The target is a portion of lysine methyltransferase 2A, an enzyme that methylates histone H3. The site on it combines beta strands that carry both hydrophobic and charged side chains, nearby loops, and a helix close to the N-terminus.

Target sequence: MGILFIYYVFTQLTLLQNVWLFSRPSSCPRSPIHGRGLFCKRNIDAGEMVIEYAGNVIRSIQTDKREKYYDSKGIGCYMFRIDDSEVVDATMHGNAARFINHSCEPNCYSRVINIEGQKHIVIFAMRKIYRGEELTYDYKFPIEDARNKLPCTCGAKKCRKFLN

The starting design, and so the current lead, is a 71-residue minibinder: EKTKTISIEEDGEEQKLIFKDGKLYPYLYDKNGKLIKEEVEEFPENSDFSKLNMPEISNEVKQVFKYLLKQ

Here is the predicted structure of the unmutated complex.
């Protein structure tokens, strides 16, 4: 009991007091990507730690096979790229952070922090974020040819119109 | 007894914070991988570590470290 609890705490930076999953104001629009979003539960100061993007760290070469498997099962895929070599797969073992949507003018940013030899993606506030605001960060997808573009509907005034 | 290591890398520069045997070791490396700073500070069990003077260590590393020590 105690050993399992300690292990759980050290393997995940869970800050549930900061976020609302599935809570929406009655008039709040759905996320343009998945129809859901993560919302700020209390005022959060600039630079404050918000939530970890939890998941399994995998080698980049595994992503295509995993994406095909999830697609074949009708499972929504959630991945966050660390670098050319590694990706966090939050599809099956992630937390609410996997529902954070993209914005071209975000209010959060991510950092890769190494804890005890393990890489963790931690989301921080870029500015003061007020209770009720949707949390967003810039996905920073690589630029693609026109035929491979994915449209962005974040609604920002300086929106790049494409995720990639 | 327990060792805790937290690090971050940005633009080729690395910040590493190691806690071992009650001592705190901040290591800073420049873009060429050269060690800029190495300090050893004792971190007594009941210390208010918010008062430690480590301006070279980023806020992000400090916040993660504080969270892990309190839990």
């Amino acid at each position: 009991m105690g050993i399992l609890f300690i292990y759980y705490v050290f393997t995940q930076l869970t800050l549930l007091q900061n976020v609302w999953l599935f809570s929406r104001p009655s008039s709040c629009p759905r996320s343009p990507i998945h129809g859901r979003g993560l919302f700020c539960k209390r005022n959060i100061d600039a630079g404050e730690m918000v939530i970890e993007y939890a998941g399994n760290v995998i080698r980049s070469i595994q992503t295509d096979k995993r994406e095909k498997y999830y697609d074949s099962k009708g499972i929504g895929c959630y991945m966050f790229r660390i670098d050319d070599s590694e990706v966090v797969d939050a599809t099956m073992h992630g937390n609410a952070a996997r529902f954070i949507n993209h914005s071209c003018e975000p209010n959060c940013y991510s950092r890769v922090i190494n804890i005890e030899g393990q890489k963790h993606i931690v989301i921080f506030a870029m500015r003061k974020i007020y209770r009720g605001e949707e949390l967003t960060y810039d996905y920073k997808f690589p630029i693609e040819d026109a035929r491979n573009k994915l449209p962005c509907t974040c609604g920002a005034k300086k929106c790049r119109k494409f995720l990639n | 007894e327990k060792t805790k290591t937290i690090s971050i890398e940005e633009d080729g520069e690395e910040q590493k914070l190691i806690f071992k045997d009650g001592k705190l070791y901040p290591y800073l490396y420049d873009k060429n991988g050269k060690l800029i700073k190495e300090e050893v500070e004792e971190f007594p069990e009941n210390s208010d570590f918010s008062k430690l003077n480590m301006p070279e260590i980023s806020n992000e590393v400090k916040q993660v470290f504080k969270y892990l020590l309190k839990q």

All structures and effects described here come from a computational model, not from measurement, and real binding may differ.

Problem: What does L68S/Q71F do at the end of the binder's helix and the tail beyond it?

Solution: Predicted affinity falls. In the current lead, Leu68 rests against the target's Phe10 and Ile115, and Gln71 against its Val9, but the mutant cannot be placed reliably. Small, polar serine probably gives up hydrophobic contact, although either replacement could be responsible.

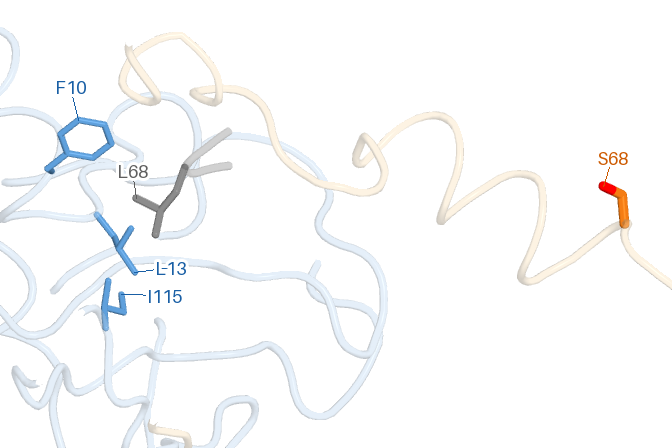
L68S overlaid on the earlier pose, with the old side chain gray, the new one orange, and target Phe10, Leu13 and Ile115 blue. The close-ups each come from a single predicted structure, whose polar contacts are dashed; the text counts only contacts that most of the models share.

Problem: How does Q63E, in the binder's helix, fare?

Solution: The mutant is predicted to bind far more weakly, with no dependable docking position. Binder Gln63 hydrogen bonds to the backbone of target Gly47 and Met49 and lies against Glu48 between them. Glutamate has a similar shape, but it lacks the amide's hydrogen bond donor and brings a negative charge beside an acidic residue. Both differences plausibly hurt.

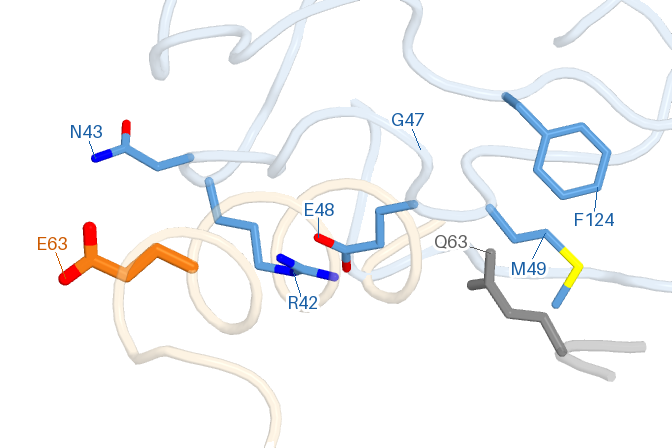
Q63E overlaid on the earlier pose, near target Gly47, Glu48 and Met49.

Problem: What follows from I6N, in the binder's first strand?

Solution: Predicted affinity decreases sharply, and the binding mode becomes uncertain. Binder Ile6 only grazes target Ile113 and Asn114, so lost contact explains little. Asparagine is polar and less suited to strands, and may unsettle a segment that pairs with the target's backbone.

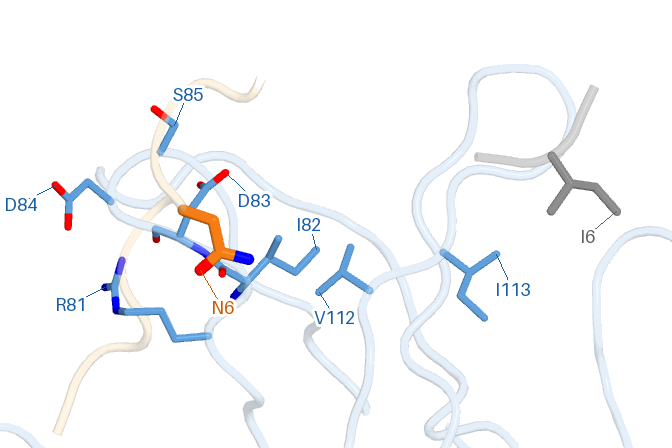
I6N overlaid on the earlier pose, with target residues including Val112 and Ile113.

Problem: What about P44D/M54F, both in binder loops?

Solution: Predicted affinity rises, and this mutant becomes the current lead. Neither position keeps a consistent contact with the target, before or after. The contacts therefore do not explain the gain, and neither replacement can be credited alone.

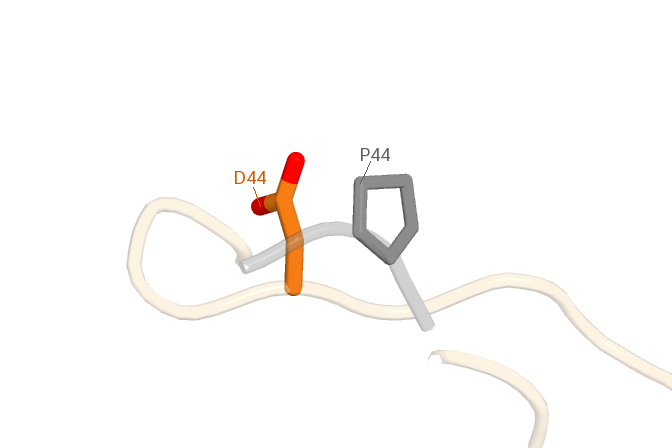
P44D, with no target residue close enough to draw.

Problem: How does the binder's helix respond to E60R/L68I?

Solution: Predicted affinity falls steeply, and no clear complex emerges. Binder Glu60 hydrogen bonds to target Tyr109 and sits against that residue, Arg111 and Phe124. An arginine here would put like charges together. The branched isoleucine might also disturb the contact of binder Leu68 with target Ile115.

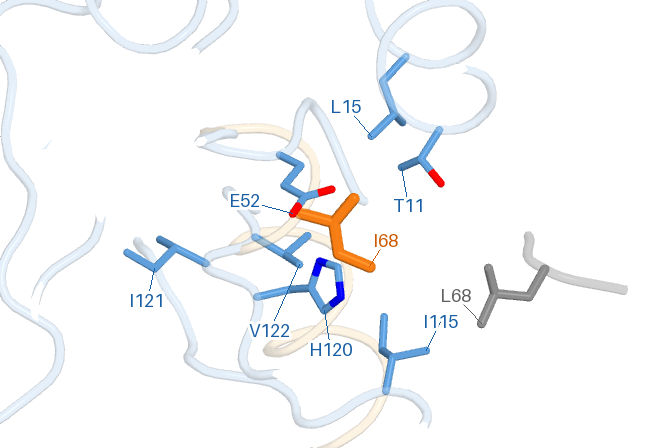
L68I overlaid on the earlier pose, with target residues including Leu15, Ile115 and Val122.

Problem: What happens with S7N/Y67N, in the binder's first strand and helix?

Solution: The mutant is predicted to bind much more weakly, and its placement is unresolved. Binder Ser7 pairs backbone to backbone with target Asn114, while Tyr67 covers the target's Thr14, Leu15 and Met49. Asparagine could in principle keep the backbone bond but cannot match a ring's broad surface. That makes Y67N a reasonable suspect, though it is not tested alone.

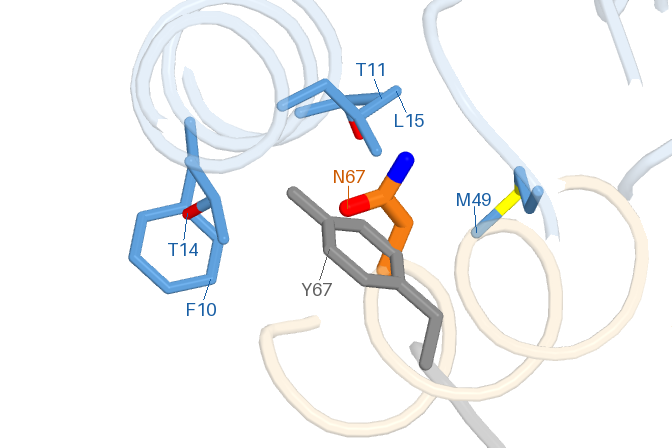
Y67N overlaid on the earlier pose, near target Thr14, Leu15 and Met49.

Problem: What is the effect of L17F, in the binder's second strand?

Solution: There is a large decrease in predicted affinity, with no trustworthy bound arrangement. Binder Leu17 has no lasting contact with the target, so the cause is probably indirect. The larger ring may crowd the binder's own fold.

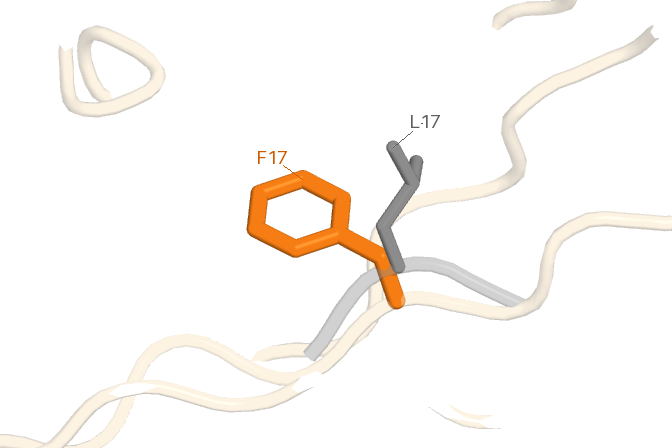
L17F, with no target residue within drawing range.

Problem: Where does S7T/E60K, in the binder's first strand and helix, take the design?

Solution: Predicted affinity falls a long way, and the docking becomes unreliable. Threonine suits strands and should be able to keep the backbone bond from binder Ser7 to target Asn114. The likelier cause, though not isolated, is lysine, which removes the carboxylate that bonds to target Tyr109 and adds positive charge near target Arg111.

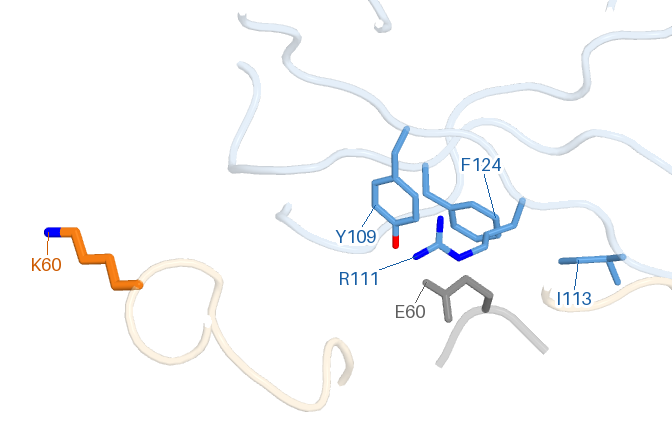
E60K overlaid on the earlier pose, among target Tyr109, Arg111, Ile113 and Phe124.

Problem: What comes of K2T/E60D, in the binder's N-terminal loop and helix?

Solution: Predicted affinity decreases greatly, leaving the complex poorly defined. Binder Lys2 has no regular partner on the target. Aspartate keeps the charge of binder Glu60 but is one carbon shorter, so it may fail to reach target Tyr109 and Phe124. Length appears to matter as well as charge, although K2T could contribute.

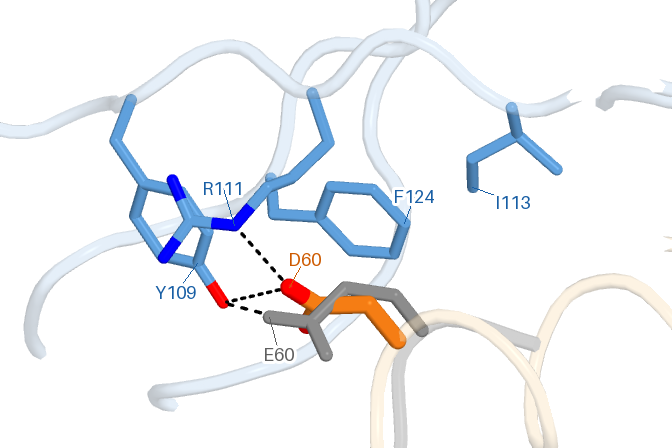
E60D with target Tyr109, Arg111, Ile113 and Phe124.

Problem: How does Y67F, in the binder's helix, compare?

Solution: Predicted affinity is essentially unchanged, and the current lead keeps its tyrosine. Binder Tyr67 contacts target Thr14, Leu15 and Met49, whereas phenylalanine contacts target Phe10, Leu13 and Met49. Both rings find a largely hydrophobic surface, which suggests the hydroxyl is dispensable.

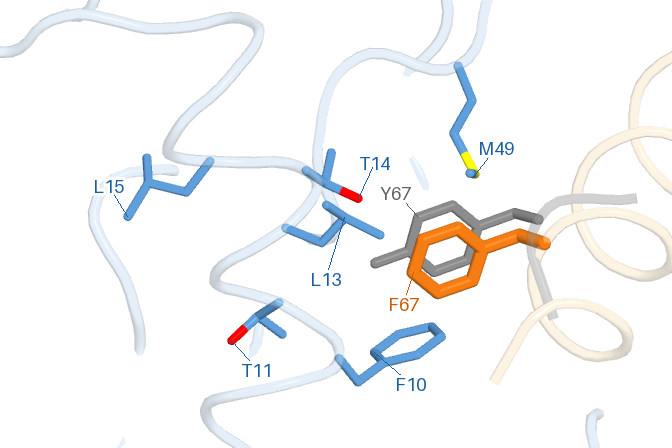
Y67F with target Phe10, Leu13, Thr14, Leu15 and Met49.

Problem: What does V64L/L68K do on neighbouring turns of the binder's helix?

Solution: This mutant is predicted to bind far more weakly and finds no convincing position. Binder Val64 nestles against target Ile113 and Ile115, and binder Leu68 also meets the latter. Extra bulk at one position or charge at the other could spoil this hydrophobic fit.

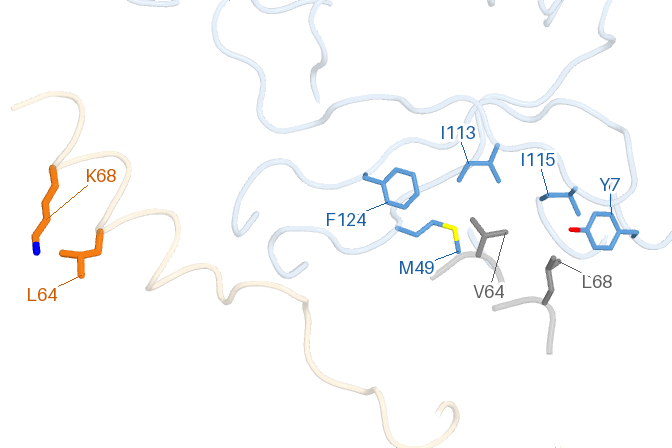
V64L/L68K overlaid on the earlier pose, near target Met49, Ile113, Ile115 and Phe124.

Problem: What does V64L do on its own?

Solution: Predicted affinity again falls sharply, and the binding mode is again unclear. This replacement is thus damaging even without L68K. Compact valine seems to fit against target Ile113 and Ile115 in a space that does not suit the longer leucine, hydrophobic though both are.

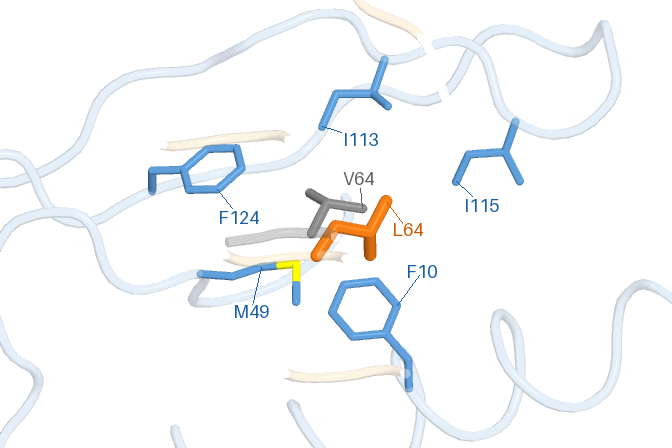
V64L with target Met49, Ile113, Ile115 and Phe124.

Problem: How does I6V, in the binder's first strand, turn out?

Solution: The mutant is predicted to bind more tightly and becomes the current lead. Binder Val6 brushes target Ile113 and Asn114, as isoleucine does, and now Ile115 too, but such light contacts hardly explain the gain. Unlike asparagine, valine stays hydrophobic and beta-branched, and its smaller size may let the strand settle better.

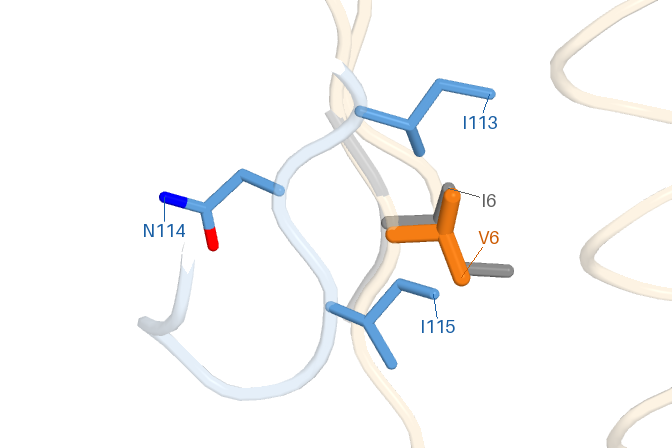
I6V beside target Ile113, Asn114 and Ile115.

Problem: What results from E38S/F65M, in the binder's fourth strand and helix?

Solution: Predicted affinity increases, and both replacements join the current lead. Neither the old residues nor the new ones engage the target consistently. An effect within the binder is possible, but the contacts reveal neither the cause nor which replacement matters.

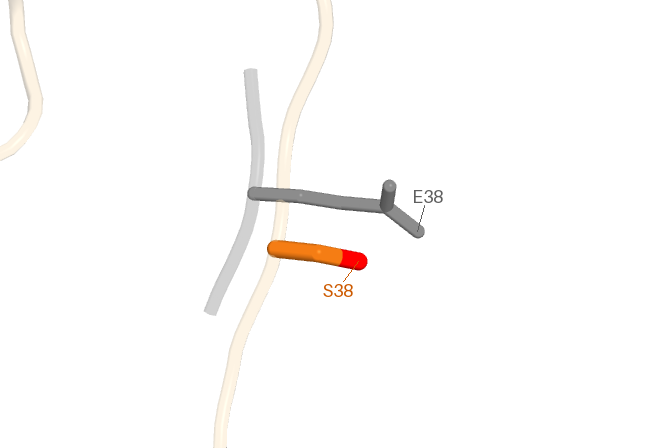
E38S, with no target residue near enough to show.

Problem: What about T3K/I8E, in the binder's N-terminal loop and first strand?

Solution: Predicted affinity decreases steeply, and the model cannot settle on a complex. Binder Thr3 only skims target Glu116, while binder Ile8 leans on target Arg111. The new charges look complementary, yet bring no net benefit. Isoleucine may serve better by covering arginine's hydrocarbon stem and supporting the strand, although the two replacements cannot be separated.

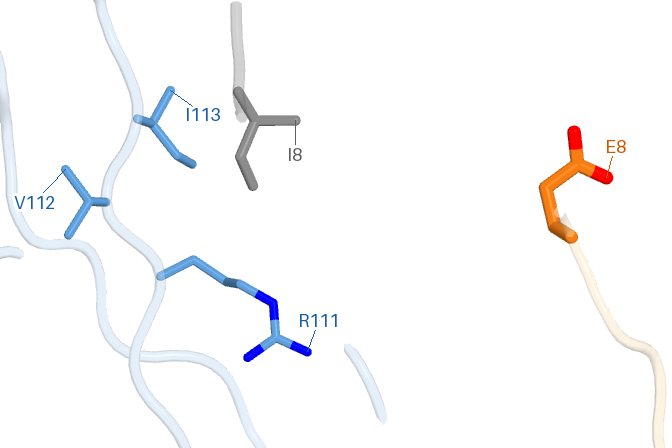
I8E overlaid on the earlier pose, beside target Arg111, Val112 and Ile113.

Problem: How does L68S/Q71K, at the binder's C-terminal end, fare?

Solution: The mutant is predicted to bind much more weakly, with its position on the target in doubt. In the current lead, Leu68 touches target Ile6 and Ile115, and Gln71 touches target Val9. Both mutants containing L68S lose ground, which points to lost hydrophobic contact, but both also replace binder Gln71.

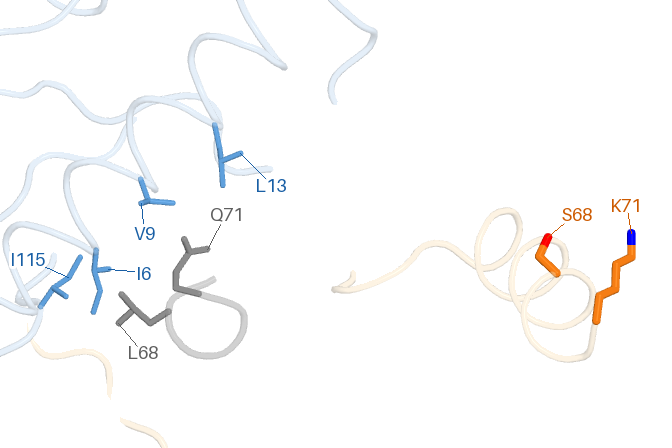
L68S/Q71K overlaid on the earlier pose, near target Ile6, Val9, Leu13 and Ile115.

The best design overall carries I6V/E38S/P44D/M54F/F65M. It is predicted to bind far more tightly than the starting design, and its interface is modelled with confidence.

Final sequence: EKTKTVSIEEDGEEQKLIFKDGKLYPYLYDKNGKLIKSEVEEFDENSDFSKLNFPEISNEVKQVMKYLLKQ

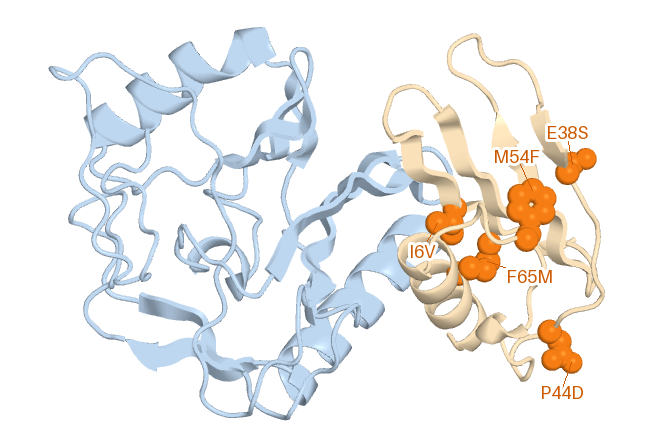
The final complex, with the target pale blue, the binder pale orange, and side chains that differ from the start as orange spheres.

For this target, the predictions favor a binder that offers both a strand and a helix. On the strand, Thr5 and Ser7 make backbone hydrogen bonds with target Glu116 and Asn114. Hydrophobic Ile8 lies against target Arg111, and acidic Glu10 forms a salt bridge with it. At binder position 6, small, beta-branched valine does best of the residues tried.

On the helix, the predictions favor glutamate at 60 to reach target Tyr109, a neutral amide at 63 for the backbone of target Gly47 and Met49, and compact valine at 64 against target Ile113 and Ile115. Either tyrosine or phenylalanine serves at 67, over target Met49. Binder Leu68 and Gln71 complete the contact, though they are only ever changed in pairs of replacements.

The gains in predicted affinity all come from positions with little or no target contact, but L17F shows that such positions can also be costly. The changes to avoid are an acid at binder position 63, leucine's extra bulk at 64 and asparagine at 6. On the less certain evidence of paired replacements, the predictions also disfavor a positive or shorter side chain at 60, and small polar or charged residues in place of Ile8, Tyr67 or Leu68.